# Fitting a minibinder to a DUF7668 domain

A tyrosine sits on a strand near the end of the target, a DUF7668 domain-containing protein from Xanthomonadales, offering a ring to lean against and a hydroxyl for hydrogen bonding. The site around it mixes nonpolar and charged side chains. All structures here were computed, and each mutation's effect was inferred from a model's assessment of the interface, not measured.

The target: MSDSSEEVAPSDEQQAVPLKWRPALAVAANAFAAGDFTLQGLAGVEPTSASTASQVREYLADYGATLVSLPEETWGSSVCIWSGHHWDVLVDLWTHEEGRSDLVMHAHVAQSDIVSVHAVYVP

The starting 64-residue minibinder: PSPRFQIFLEAFREIYREYLAEDADEDDEEGIEKILKALMNKRPDYYASDEDVLERRRRRRRRQ

This is the structural model for those sequences.
């Protein structure tokens, strides 16, 4: 009955992204795919700062491919890691041209489970 | 470190300092390394070779 596959405990090792965070992370990535970089009004998701909104917009424009809605496959290659104060969550983004792309959406998840996206980049 | 890793590391430090560092503390080199390790380990076959990574990045740089 206890759902240990849904629990995430602080650790120095990377872990799979818990199921409870996936809807909010997907909502954020899907908003970027729709051209919304502010993330205002999205449940469980903090609005981006102006600097993050500009970073994401400009980085995606420079990358040149078209984001698509996140498929379930992204969770097999996305991870989270504990920083000491929050979770760093590294979500692979997908594009029409490539499928799984080189782009990573880097979010923080607070102990309250609230998601905030901080940057998109290619590692 | 390899030239590819050095270029990536410099760019990532800027992203980290600007967007990911939460407090007004110094650069957190341990935190940066922890994130980089996670990035490389989440897709180990994808990042098996520095040369492959650099080639993919050069291909994406610009199209005519």
């Amino acid at each position: 009955m206890s759902d240990s596959s849904e629990e995430v405990a602080p650790s120095d090792e990377q872990q799979a992204v818990p199921l409870k965070w996936r809807p909010a992370l997907a909502v954020a990535a899907n908003a970027f795919a729709a051209g919304d970089f502010t993330l205002q009004g999205l449940a469980g998701v903090e609005p981006t700062s102006a600097s993050t909104a500009s970073q994401v917009r400009e980085y995606l424009a420079d990358y040149g491919a078209t984001l698509v809605s996140l498929p379930e496959e992204t969770w097999g290659s996305s991870v989270c890691i504990w920083s000491g104060h929050h979770w760093d969550v590294l979500v692979d983004l997908w594009t029409h041209e490539e499928g799984r792309s080189d782009l990573v959406m880097h979010a923080h998840v607070a102990q309250s489970d609230i998601v905030s996206v901080h940057a998109v980049y290619v590692p | 470190p390899s030239p590819r890793f050095q270029i990536f590391l410099e760019a990532f430090r800027e992203i980290y300092r600007e967007y990911l560092a939460e407090d007004a503390d110094e650069d957190d080199e341990e935190g940066i390394e922890k994130i980089l390790k996670a990035l490389m380990n989440k897709r180990p076959d994808y990042y098996a070779s520095d040369e492959d990574v650099l080639e993919r990045r050069r291909r994406r740089r610009r199209r005519q």

That tyrosine, Tyr121, initially lay against Phe12 and Ile15 in the binder's first helix. The second helix crossed the target's strands, and the following loop met target Arg100 and Ser101. Each round mutated the reference, meaning the best binder so far.

## Round 1: p.Tyr19Asn + p.Ala24Gln

With p.Tyr19Asn + p.Ala24Gln, predicted affinity was essentially unchanged. Position 19, in the first helix, exchanged contact with target Gln55 for Tyr59, while the new loop glutamine reached target His118. Binder Leu20, however, lost target His106. Gains and losses may have balanced, and neither mutation was kept.

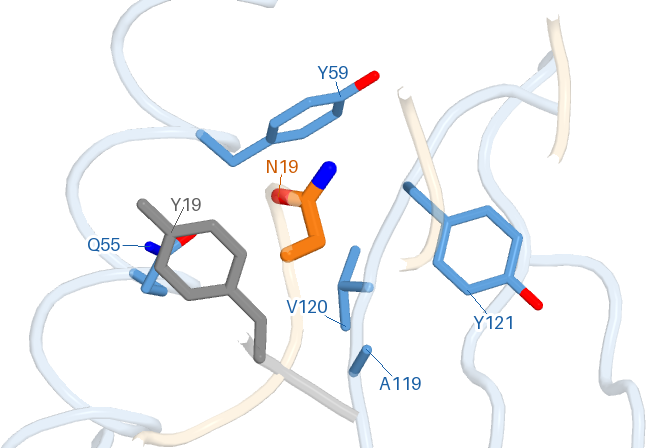
p.Tyr19Asn near target Gln55 and Tyr59, with the old binder overlaid on the new pose, the old side chain gray, the new one orange and target residues blue. Here and below, any dashes link polar atoms that lie close in one sampled model; the text counts only contacts that most of the models share.

## Round 2: p.Leu39Gln + p.Arg60Lys

The pair p.Leu39Gln + p.Arg60Lys was expected neither to help nor to hurt, so the reference stayed. In the second helix, glutamine preserved leucine's contacts with target Leu90 and Pro123 and added a hydrogen bond to Tyr121. Lys60, in the fourth helix, picked up target Tyr63 and Val122. Binder Tyr46 moved its hydrogen bond from target Asp102 to the Pro123 backbone. The extra contacts brought no clear benefit.

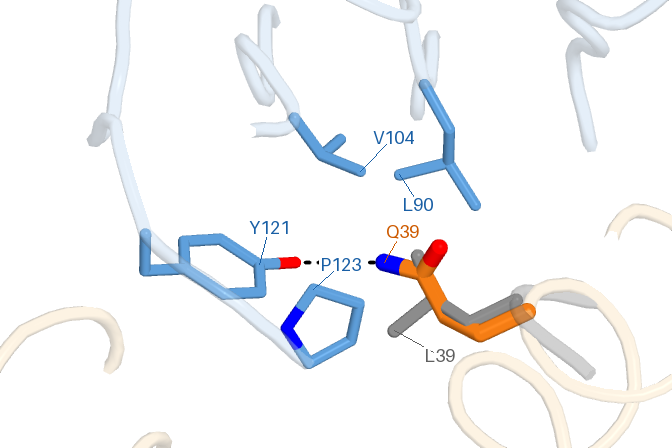
p.Leu39Gln among target Leu90, Val104, Tyr121 and Pro123.

## Round 3: p.Lys42Leu + p.Arg56Met

Together, p.Lys42Leu + p.Arg56Met were predicted to weaken binding greatly. Lys42, in the second helix, had laid its carbon chain against target Val79 and Leu90 and formed a salt bridge with Asp92. Arg56, in the fourth, had no consistent partner. The variant could not be placed reliably. Losing the salt bridge was a plausible cause, though this round could not separate the mutations.

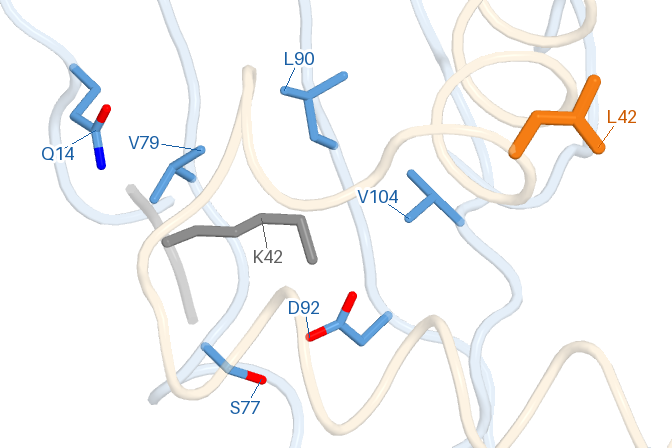
p.Lys42Leu overlaid on the earlier pose, near target Val79, Leu90 and Asp92.

## Round 4: p.Lys42Tyr

Predicted affinity was also far lower with p.Lys42Tyr alone, and again no dependable arrangement emerged. Tyrosine supplies nonpolar surface but is bulky and uncharged, which suggested that this spot needed lysine's flexible stem and a positive tip for target Asp92.

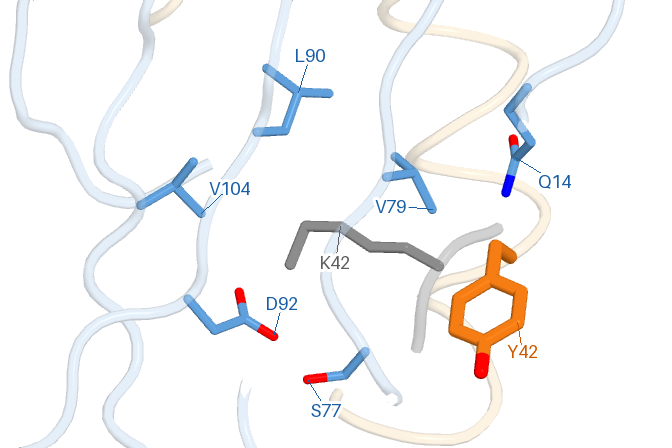
p.Lys42Tyr superimposed on the earlier pose, with target Val79, Leu90 and Asp92.

## Round 5: p.Leu39His

The mutation p.Leu39His was predicted to strengthen binding, and this design became the reference. Histidine retained leucine's contacts with target Leu90 and Pro123, added Val104 and Tyr121, and hydrogen-bonded to that tyrosine. Glutamine had also bonded to Tyr121 in round 2, alongside another mutation and without a gain. Histidine's advantage may therefore have come from combining a polar group with a flat ring that packs more broadly.

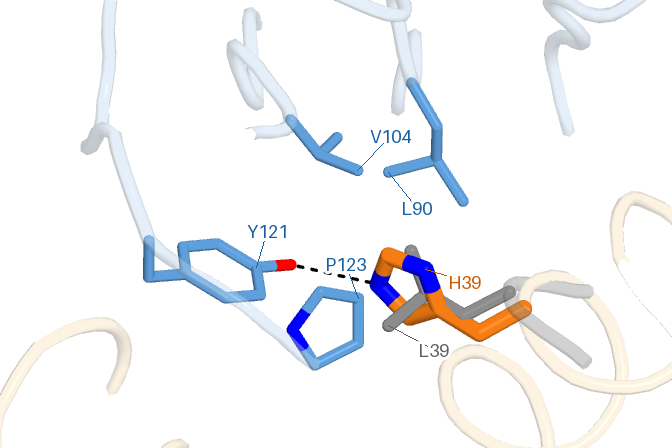
p.Leu39His with target Leu90, Val104, Tyr121 and Pro123.

## Round 6: p.Ile15Glu

Introducing p.Ile15Glu was expected to hurt. In the reference, this first-helix isoleucine rested on target Tyr121 and Pro123, whereas glutamate only grazed Tyr59. Binder Leu20 also lost target His106 and His118. A carboxylate is costly to remove from water and probably suited this nonpolar patch poorly, so isoleucine stayed.

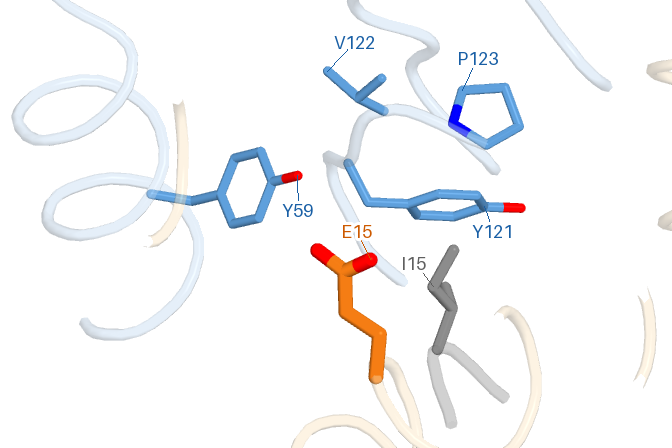
p.Ile15Glu near target Tyr59, Tyr121 and Pro123.

## Round 7: p.Arg43His

With p.Arg43His, predicted affinity was much lower. The binder's loop arginine had lain against target Arg100, despite their shared positive charge, and hydrogen-bonded to the Ser101 backbone. Histidine instead met target Ser77 and Asp92, and the binder shifted, its Lys34 losing contact with target Asp12. Arginines can stack their flat ends, so an apparently repulsive pairing may have helped position the binder.

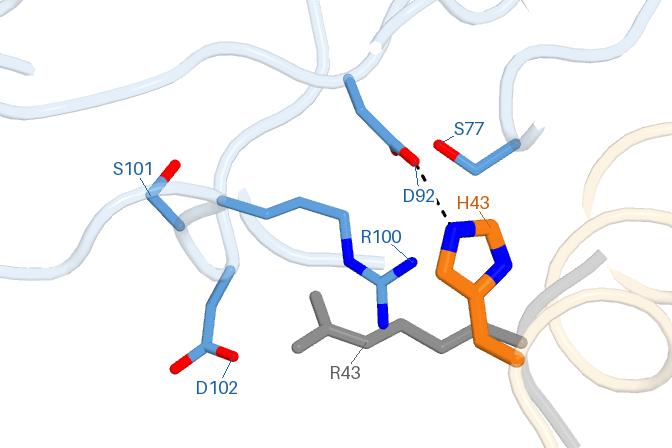
p.Arg43His with target Ser77, Asp92, Arg100 and Ser101.

## Round 8: p.Glu22Pro + p.Arg60Tyr

The combination p.Glu22Pro + p.Arg60Tyr was predicted to improve binding, and both joined His39 in the reference. Arg60 had only brushed target Val122, but tyrosine settled against both Val122 and Tyr63, surfaces well suited to an aromatic ring. In the binder's first loop, proline gave up glutamate's faint contact with target His118. Better packing, a stiffer loop or both could have been responsible, since neither mutation was tried alone.

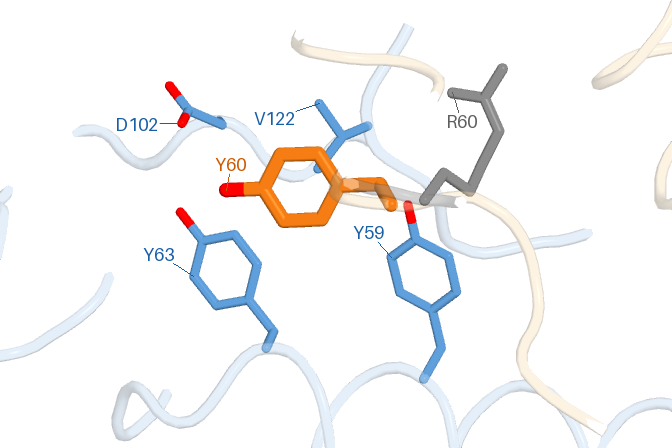
p.Arg60Tyr near target Tyr59, Tyr63 and Val122.

## Round 9: p.Ile15Met + p.Lys42Thr

Making p.Ile15Met + p.Lys42Thr was predicted to impair binding severely. Methionine kept target Tyr121 but lost Pro123. Threonine kept target Val79 and gained a backbone hydrogen bond with Arg100, yet lost Leu90 and the Asp92 salt bridge. That fitted a need for length and charge at position 42, although either mutation could have driven the decline.

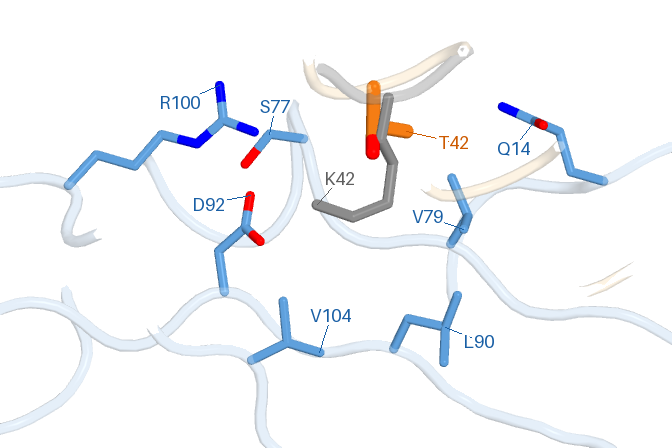
p.Lys42Thr among target Val79, Leu90, Asp92 and Arg100.

## Round 10: p.Asn41Leu + p.Tyr47Leu

Predicted affinity fell sharply with p.Asn41Leu + p.Tyr47Leu. At position 41 in the second helix, leucine still touched target Gln14 but could not reproduce asparagine's hydrogen bond. In the third helix, position 47 lost a glancing contact with target Pro123, and neighboring binder Tyr46 left target Asp102. The lost polar interactions may have mattered, but the two mutations' shares were unresolved.

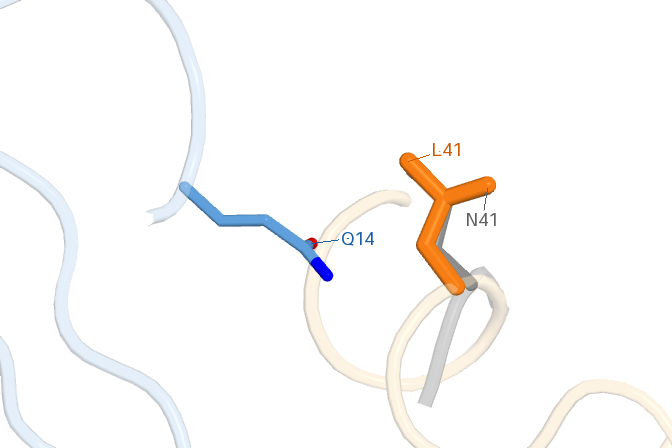
p.Asn41Leu beside target Gln14.

## Round 11: p.Leu20Glu

The single mutation p.Leu20Glu was expected to hurt badly. This first-helix leucine had nestled against target His106, His118 and Tyr121, with a backbone hydrogen bond to His118. Glutamate lost all of these and merely skimmed target Gln55. As at position 15, the target's rings appeared to prefer a nonpolar partner to an acidic one.

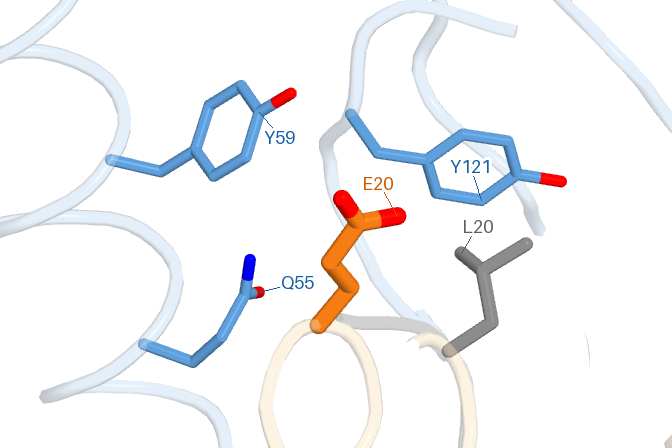
p.Leu20Glu near target Gln55, Tyr59 and Tyr121, with the old binder overlaid on the new pose.

## Round 12: p.Arg56Gln

Binding was predicted to weaken with p.Arg56Gln. Although unengaged in the starting design, binder Arg56 now lay against target Val122 and hydrogen-bonded to the Pro123 backbone. Glutamine made no lasting contact, perhaps because it was too short to reach the end of the target chain.

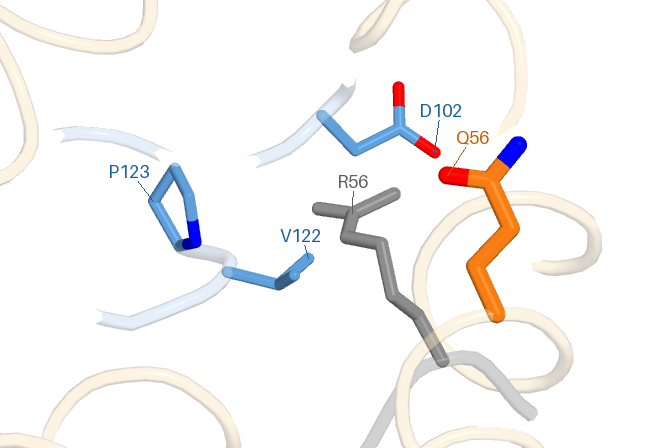
p.Arg56Gln with target Asp102, Val122 and Pro123.

## Round 13: p.Arg43His + p.Tyr46Leu

For p.Arg43His + p.Tyr46Leu, predicted affinity was far lower. Binder Arg43 had engaged target Arg100 and Ser101, while binder Tyr46 touched and hydrogen-bonded to target Asp102. No trustworthy placement was found for the variant. Leucine's side chain cannot form that bond, but p.Arg43His had already been very damaging alone, leaving the cost of losing tyrosine unknown.

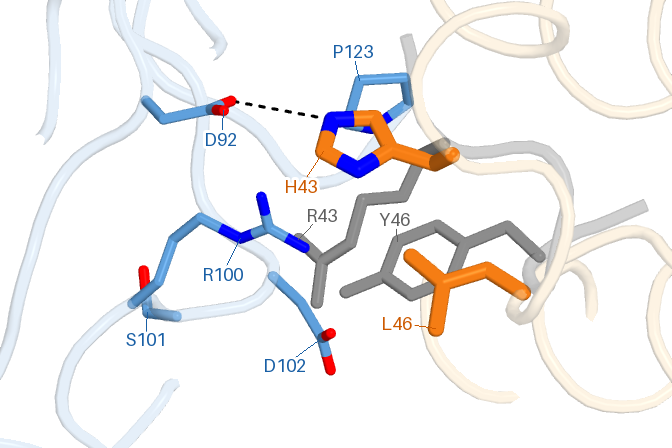
p.Arg43His + p.Tyr46Leu near target Arg100, Ser101 and Asp102.

## Round 14: p.Arg43Val

The mutation p.Arg43Val was predicted to impair binding heavily, and the binder's position became uncertain. Valine removed the like charge near target Arg100, but also arginine's reach and hydrogen-bonding groups. With histidine and valine both faring poorly, those features seemed to outweigh any repulsion.

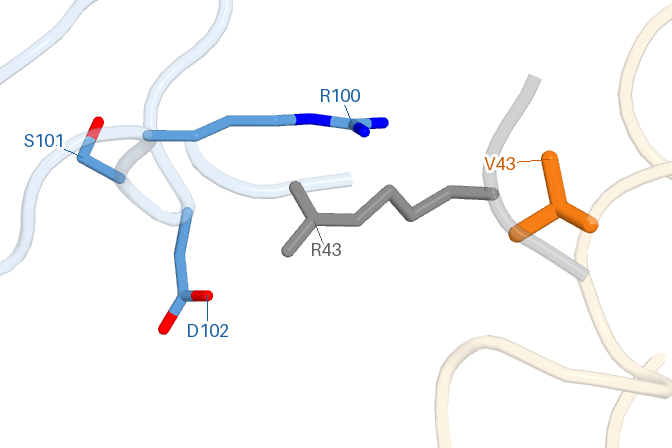
p.Arg43Val overlaid on the earlier pose, beside target Arg100, Ser101 and Asp102.

## Round 15: p.Ile15Met

On its own, p.Ile15Met gave a much lower predicted affinity. As in round 9, methionine touched target Tyr121 but not Pro123. Isoleucine's compact, branched shape may have fitted better, though so small a contact change did not fully explain so large a drop. The result also meant that round 9 could not be blamed on threonine alone.

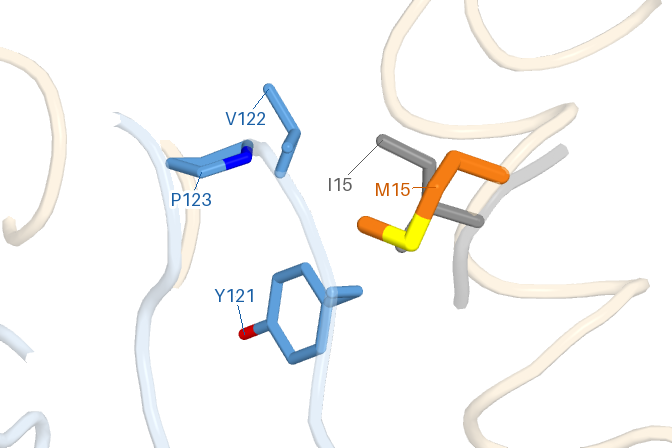
p.Ile15Met with target Tyr121, Val122 and Pro123.

## Round 16: p.Tyr19Asn

Tried alone, p.Tyr19Asn was expected to hurt and was not kept. Tyrosine had contacted target Gln55 and Tyr59, while the smaller asparagine met Tyr59 and Tyr121. Binder Ile15 lost target Tyr121 and Pro123, and binder Leu20 lost target His106, suggesting that the first helix sat less well. The neutral result in round 1 had involved both a companion mutation and a different reference.

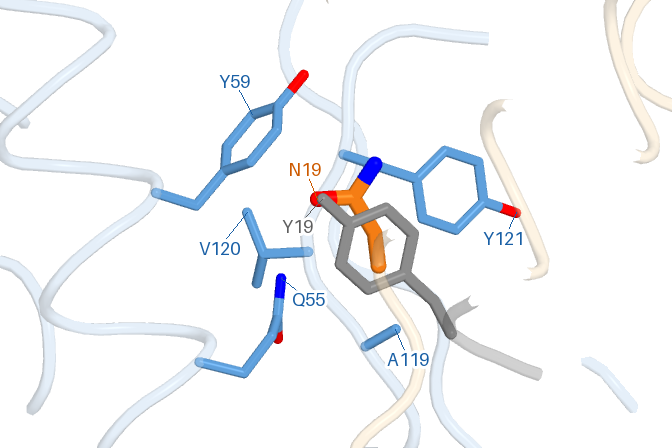
p.Tyr19Asn among target Gln55, Tyr59 and Tyr121.

## The best design: p.Glu22Pro + p.Leu39His + p.Arg60Tyr

The reference from round 8 finished best, with a confidently modelled interface and a far higher predicted affinity than the starting design.

Its sequence: PSPRFQIFLEAFREIYREYLAPDADEDDEEGIEKILKAHMNKRPDYYASDEDVLERRRRYRRRQ

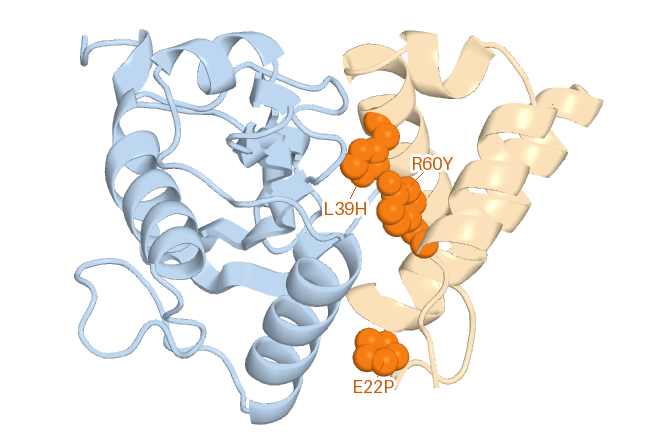
The whole complex, with the target pale blue, the binder pale orange and the side chains from p.Glu22Pro + p.Leu39His + p.Arg60Tyr as orange spheres.

## What this target wants from a binder

The predictions favored surrounding target Tyr121 with branched nonpolar side chains, binder Ile15 and Leu20, and a ring that can hydrogen-bond, binder His39. They also favored long, positive side chains: Lys42 opposite target Asp92, Arg43 against target Arg100 and Ser101, and Arg56 at target Val122 and Pro123. Binder Tyr19 was worth keeping against target Gln55 and Tyr59.

Support was less direct for the binder's aromatic Tyr60, its loop Pro22 and its hydrogen-bonding Asn41 and Tyr46, because those positions changed only in paired mutations.

The predictions argued against glutamate at binder positions 15 and 20, methionine at 15, and uncharged replacements at 42, 43 and 56, even where removing a charge looked like a way to relieve repulsion.